Recognition of a helical surface on PCC1 by a nanobody

The target is PCC1, a subunit of the EKC/KEOPS complex from Pichia. The site is mostly helical and mixes hydrocarbon and aromatic side chains with acidic ones and polar backbone groups. The chemical problem is to cover the nonpolar surface while giving partners to any polar groups that lose their water. All structures and binding effects described here are computed, not measured.

Target sequence: MPFPVSVQVNIPFGSIEQARIARDALRPDPVLKSDQSSLEYSVQDSQLNISVRGVDDRIVRVSVNNVLENLKTIIECFEVFSQSG

Starting nanobody: QVQLQESGGGLVQTGGSLRLSCKASGRNFIIFIAAWSRQAPGKQREFVASITGADGSTYYSGSVKGRFTVSRDNAKETVYLQMNDLKPEDSAVYYCAALIREDIGDGIRVRLYWGRGTQVTVSS

The two are predicted to dock like this:
Amino acid sequence: MPFPVSVQVNIPFGSIEQARIARDALRPDPVLKSDQSSLEYSVQDSQLNISVRGVDDRIVRVSVNNVLENLKTIIECFEVFSQSG
Amino acid sequence: QVQLQESGGGLVQTGGSLRLSCKASGRNFIIFIAAWSRQAPGKQREFVASITGADGSTYYSGSVKGRFTVSRDNAKETVYLQMNDLKPEDSAVYYCAALIREDIGDGIRVRLYWGRGTQVTVSS
């Protein structure tokens, strides 16, 4: 099993459009590969689902922390730009 | 590095029009949402209008809907706010903001950037 460590992050948004914006903002351009980890993003309804896999706990923790930090910024943006909060 | 710079503010009479611009500059960035907010003296900053980068959907506060139009020129990395039928209560400092992704080294960074603001004053 090439990536035995995994973490799943599931985030509900107020709309499918918000979930798609978040997906696109977090997804790297086609910088393709890592031989130590992978991230997969999907949107179902208004929920963003992120699968983080990696070779060990340290690699997965670094990846998850980066995703969560960027996600915090995205969520704060939606709150600030919401017409009625 | 991304910087947002507003321009186009000034003094205008009631009923007049003004167009604000917000130019984004930097390297290797993508704007996912751009927005305008405003703050009058003694008041909290309030949302005015926003535009998404993907499909160009726009949203407006109730106080400006029908009078203001937000738009974007992707080739110029510039966001506009066309303000028509201006009223004295529209007087404020107007701020541009944008949700921006940057590629940095071996990762990405998503940040909310703010401009310095531009003053709009609507006289009676």

Numbering is sequential along each chain and follows no antibody scheme. In the starting model, the nanobody's Ile33 in CDR1 lies against target Ile21, Cys77, Phe78 and Phe81, while CDR3 reaches from target Cys77 to the loop around Arg27. Each candidate is a mutated copy of the current lead, initially this starting design, and is judged against it.

1. Swapped into the starting design, R101E is predicted to impair binding severely. The nanobody's Arg101, in CDR3, hydrogen-bonds to the backbone of target Asp24 and Arg27 and forms a salt bridge with Asp29. Glutamate cannot donate these bonds and brings negative charge to an acidic patch, which may be why no reliable pose emerges. Arginine stays.

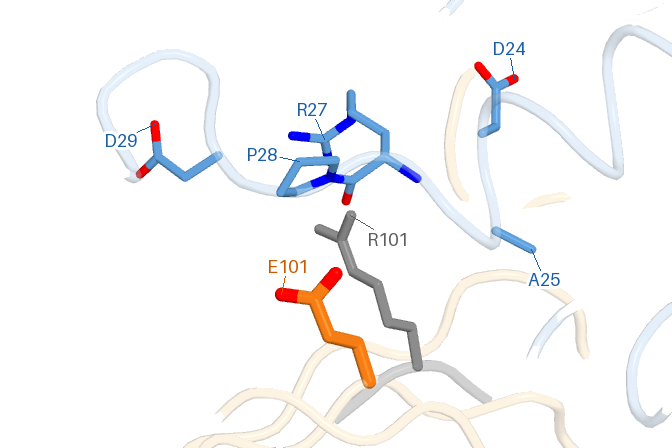
R101E near target Asp24, Arg27 and Asp29, with the old side chain gray, the new one orange and target residues blue. Here and below, any dashes link polar atoms that lie close in one sampled model; the description keeps to bonds found in a majority of the models.

2. Y59F/R101K/D103Y pushes predicted binding upward and becomes the current lead. In CDR2, Phe59 touches target Gln83 as tyrosine did. Lys101 gives up the salt bridge but keeps both backbone bonds, adding a third bond and packing at target Ala25. In CDR3, Tyr103 rests on target Asp29, where aspartate had set like charges together. Relief of that repulsion is a plausible benefit, though no mutation can be credited alone.

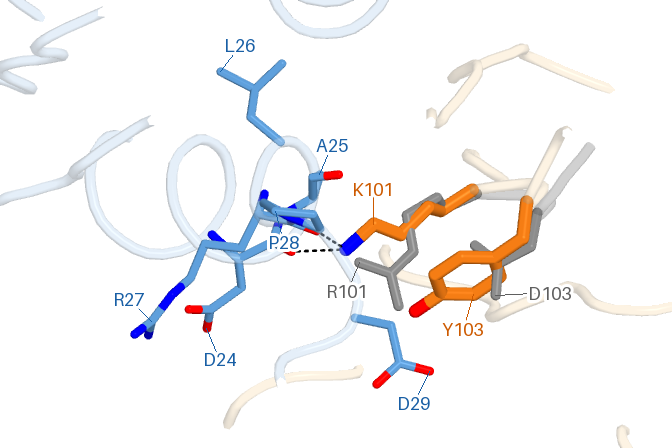
R101K and D103Y beside target residues Asp24 through Asp29.

3. Against the target, the Y103K/I108Y variant is predicted to perform worse than the current lead and is dropped. Lys103 finds no lasting partner, despite a charge complementary to target Asp29. In CDR3, Tyr108 only grazes target Asn66 and Asn70, whereas isoleucine packed against Leu26. The binder's Lys101 also loses its bond to target Asp24, so the cost may be spread along the loop.

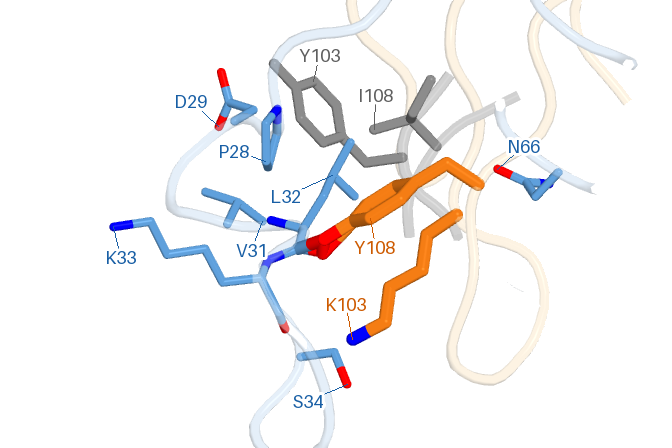
I108Y and Y103K with target Asp29, Leu32 and Asn66.

4. A35V/L99Y/L112G is expected to render the binder far less potent and is set aside. Val35 in CDR1 still meets target Phe81, but in CDR3 Tyr99 loses target Ile74 and Gly112 has no side chain to cover Phe81. The pose shifts, and the binder's Ile33 leaves target Cys77 and Phe78. Adding bulk in two places while removing it in a third probably spoils the fit.

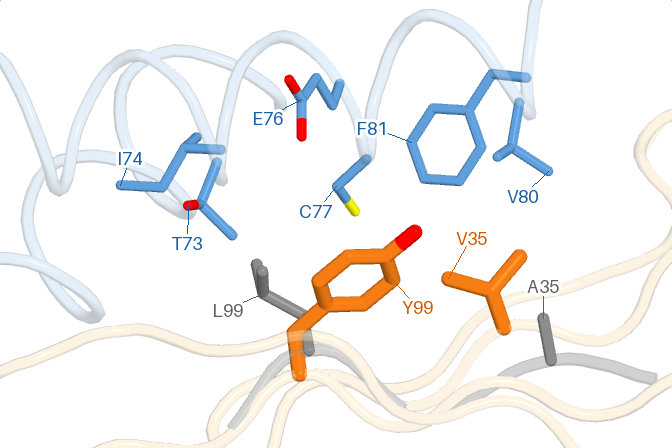
L99Y and A35V facing target Thr73, Ile74, Cys77 and Phe81.

5. Introduced into the current lead, I33Y impairs predicted binding, so isoleucine stays. The ring keeps contact with target Ile21, Cys77 and Phe81 but misses Phe78, and the binder's Leu99 loses target Thr73. Smaller gains elsewhere do not compensate. With these neighbors, the larger side chain seems to settle poorly.

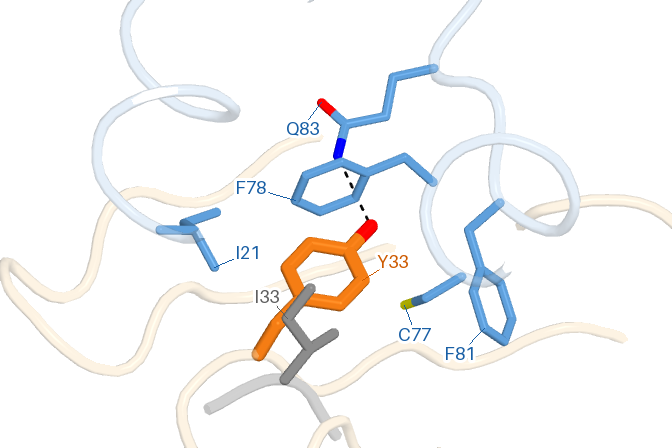
I33Y among target Ile21, Cys77, Phe78 and Phe81.

6. D106N moves predicted binding essentially nowhere and is not kept. Neither aspartate nor asparagine at this CDR3 position holds a steady contact, so the charge probably matters little. The binder's Thr52 slips off target Ile21 without evident cost.

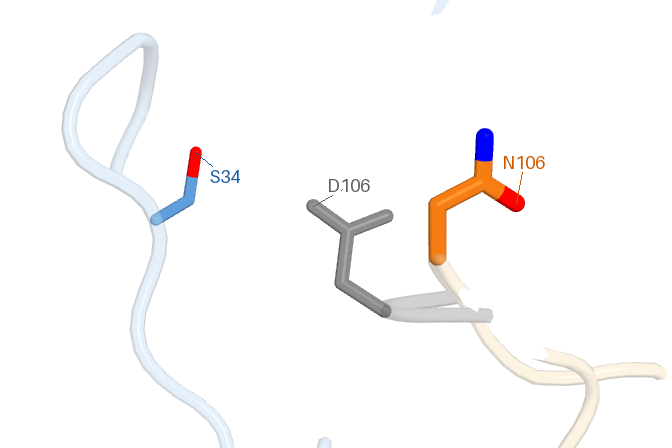
D106N with target Ser34.

7. The I33M/L99I/L112Y variant performs worse than the current lead in the prediction and is discarded. Tyr112 broadens its contact from target Phe81 to include Thr73 and Cys77, but Ile99 trades Thr73 and Ile74 for Phe81. Flexible Met33 holds none of the nonpolar cluster that isoleucine covered. Those losses plausibly outweigh the added aromatic surface.

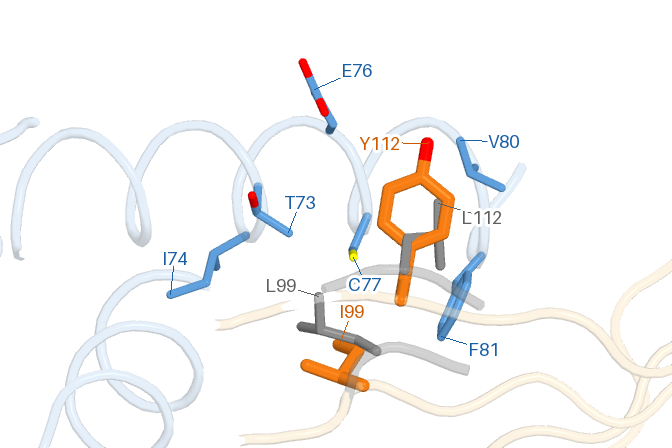
L112Y and L99I against target Thr73, Ile74, Cys77 and Phe81.

8. Y103L/D106M/V110A is expected to make the binder much less potent and goes no further. Leu103 still touches target Asp29, and Met106 remains unengaged. In CDR3, Ala110 preserves the backbone hydrogen bonds to target Asn70 and Thr73 but loses valine's packing on those residues, Ala25 and Ile74. The binder's Ile108 also leaves target Leu26. A gap at position 110 is a likely cause, though that mutation is not tested alone.

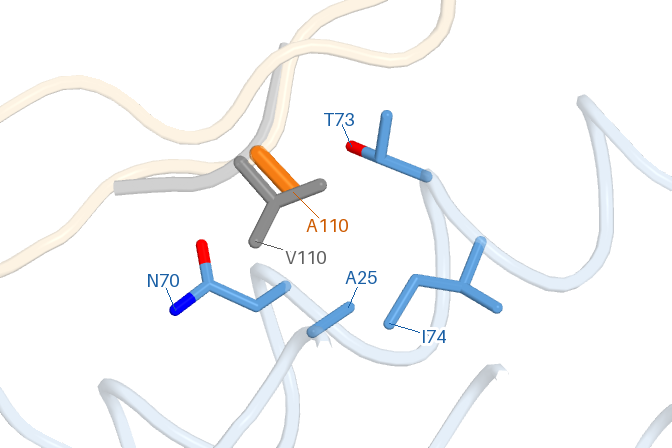
V110A beside target Ala25, Asn70, Thr73 and Ile74.

9. Swapped into the current lead, F32I boosts predicted binding and is carried forward. This CDR1 residue had packed against target Asp24 and Ala25, and isoleucine here touches only Ala25. The binder's Leu112 gains target Cys77, but its Ile33 and Leu99 both lose contacts. The contacts do not explain the improvement.

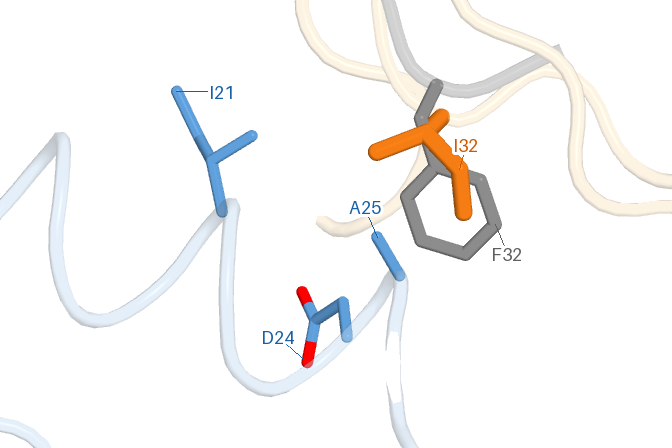
F32I near target Ile21, Asp24 and Ala25.

10. V110F pushes predicted binding downward, and valine is retained. The ring touches more of the target, adding Leu26, Thr73 and Ile74, but the backbone hydrogen bond to Asn70 disappears. The binder's Ile108 loses target Leu26, and its Lys101 exchanges a bond to Asp24 for one to Ala25. Together with the alanine candidate, this suggests a space suited to a medium-sized side chain.

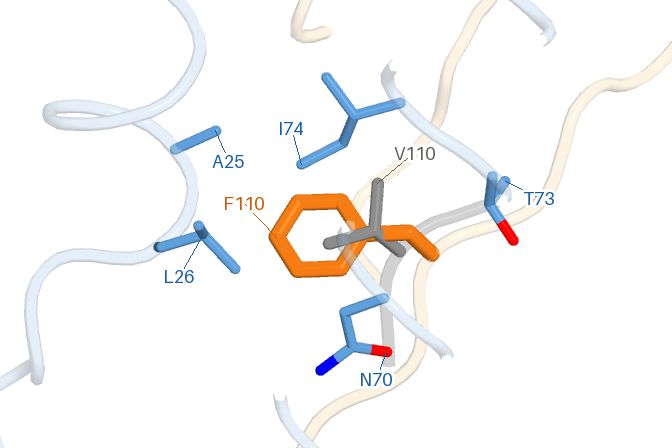
V110F with target Ala25, Leu26, Asn70, Thr73 and Ile74.

11. Against the target, the I33Y/A35G variant is predicted to outperform the current lead and replaces it. Tyr33 spans target Ile21, Cys77, Phe78 and Phe81, where isoleucine had been left with only Phe81. Gly35 largely withdraws from Phe81, as does the binder's Leu112, while its Leu99 regains target Thr73. Since I33Y alone was unfavorable, context appears decisive: removing a methyl group may make room for the ring, although the intervening F32I could also contribute.

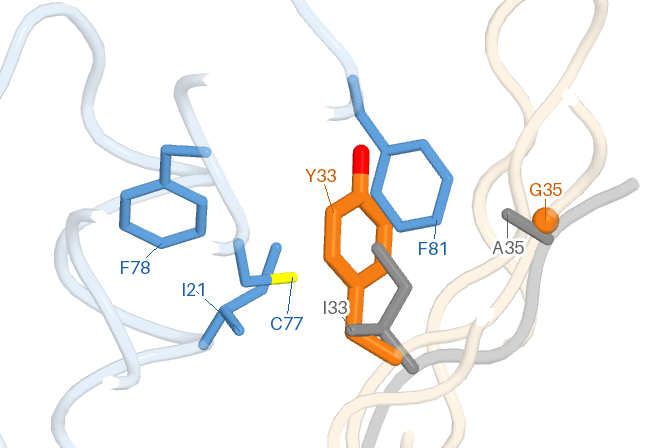
I33Y and A35G facing target Ile21, Cys77, Phe78 and Phe81.

12. S57K is expected to leave the binder about equally potent and is not adopted. Serine at this CDR2 position has no stable contact, whereas lysine packs against target Glu17 and forms a salt bridge. At the interface edge, such a pair may barely repay the cost of displacing water and ordering a flexible chain.

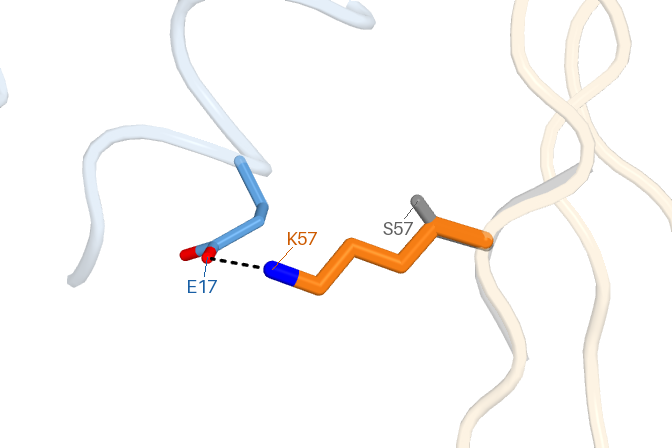
S57K beside target Glu17.

13. Placed in the current lead, A34S/G105L/G107K does not appreciably alter predicted binding, and the lead stands. Ser34 in CDR1 only brushes target Phe81, as alanine did, and CDR3 positions 105 and 107 stay unengaged. The binder's Ile108 moves from target Leu26 to Pro28. These mutations seem tolerated because they contribute little to the interface.

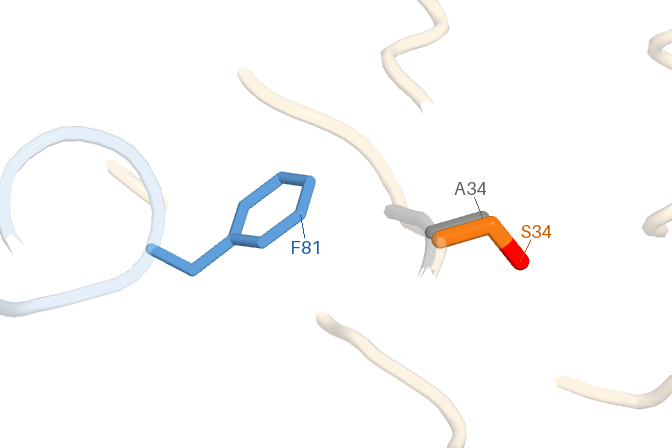
A34S near target Phe81.

14. L99A drives predicted binding sharply downward, so leucine stays. Leucine covers target Thr73, Ile74 and Cys77, while alanine reaches only Cys77, and the binder's Val110 also loses target Ala25. New hydrogen bonds from the binder's Ser50 and Lys101 do not make up the deficit. This single mutation points to Leu99 as a central nonpolar anchor.

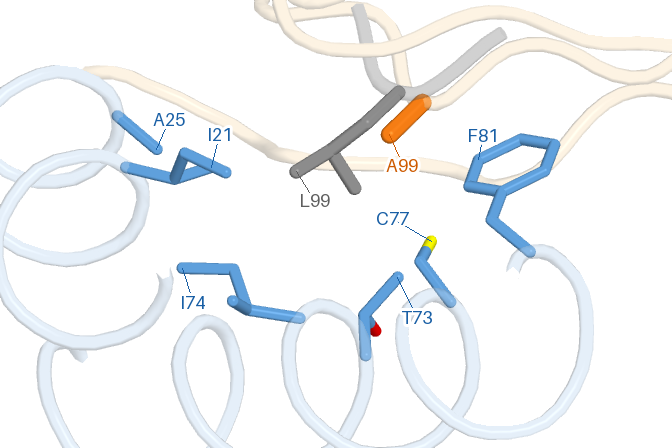
L99A opposite target Thr73, Ile74 and Cys77.

15. The K101E variant is predicted to perform worse than the current lead and is rejected. Lysine bonds to the backbone of target Asp24 and Arg27 and packs on Ala25, whereas glutamate scarcely reaches any of them. As with R101E, the likely explanation is that backbone carbonyls in an acidic neighborhood favor a positively charged donor.

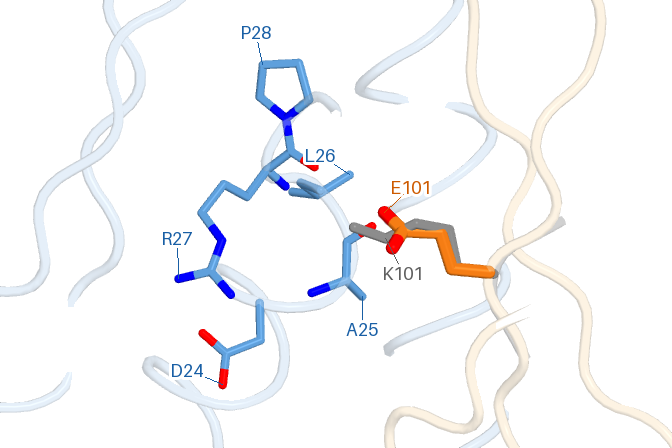
K101E near target Asp24, Ala25 and Arg27.

16. Y103I/R111N/L112K is expected to render the binder less potent and is not retained. Position 103, already disengaged, makes only a glancing contact with target Asp29, and position 111 merely skims Thr73 before and after. Lys112 keeps target Cys77 and adds a salt bridge to Glu76, but the binder's Tyr33 loses Cys77. A charge beside the nonpolar patch may be costly, though the three effects cannot be separated.

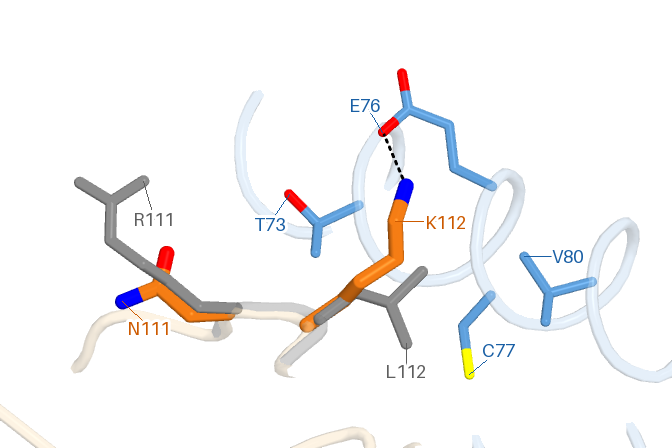
L112K and R111N with target Thr73, Glu76, Cys77 and Val80.

17. Swapped into the current lead, G35A/K101R/D106L impairs predicted binding and is dropped. Arg101 bonds to the backbone of target Asp24, Ala25 and Arg27 but lacks lysine's packing, and Leu106 just grazes target Leu32. Ala35 again presses on target Phe81, which the binder's Leu112 and Trp114 also reach, while its Tyr33 loses Phe78 and its Leu99 loses Thr73. The same two losses accompanied I33Y alone, supporting, without proving, a conflict between Tyr33 and Ala35.

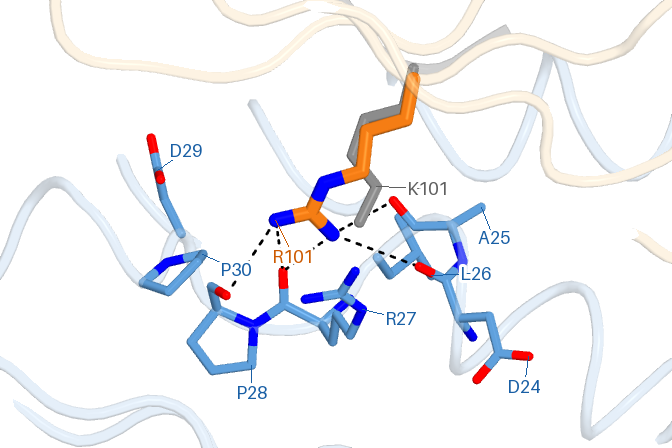
K101R alongside target residues Asp24 through Pro30.

The best design is candidate 11, carrying F32I/I33Y/A35G/Y59F/R101K/D103Y. It is predicted to bind far better than the starting nanobody, with a confidently modelled interface.

Final sequence: QVQLQESGGGLVQTGGSLRLSCKASGRNFIIIYAGWSRQAPGKQREFVASITGADGSTFYSGSVKGRFTVSRDNAKETVYLQMNDLKPEDSAVYYCAALIKEYIGDGIRVRLYWGRGTQVTVSS

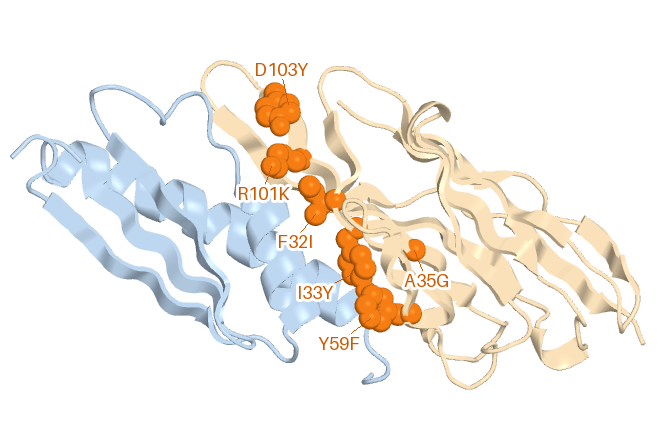
The final complex, with the target pale blue, the binder pale orange and side chains that differ from the start as orange spheres.

The predictions favor a closely fitted nonpolar core. On the binder, Leu99 covers target Thr73, Ile74 and Cys77, and Tyr33 spans Ile21, Cys77, Phe78 and Phe81, a ring favored in the company of Gly35 and Ile32. Position 110 prefers valine's moderate size, packing on target Ala25 and Asn70 while its backbone bonds to Asn70 and Thr73. The binder's Ile108 and Leu112 add aliphatic contacts at target Leu26 and Cys77, and its framework Phe47 and Trp114 cover Phe81 and Val80. Position 101 calls for a positive hydrogen-bond donor, here lysine, facing the backbone of target Asp24 and Arg27.

The predictions disfavor an acid at binder position 101, a truncated side chain at 99, an aromatic ring at 110, and probably alanine at 110 or at 35 beside Tyr33. Changes at 105 to 107 and an extra salt bridge at the rim bring no predicted gain.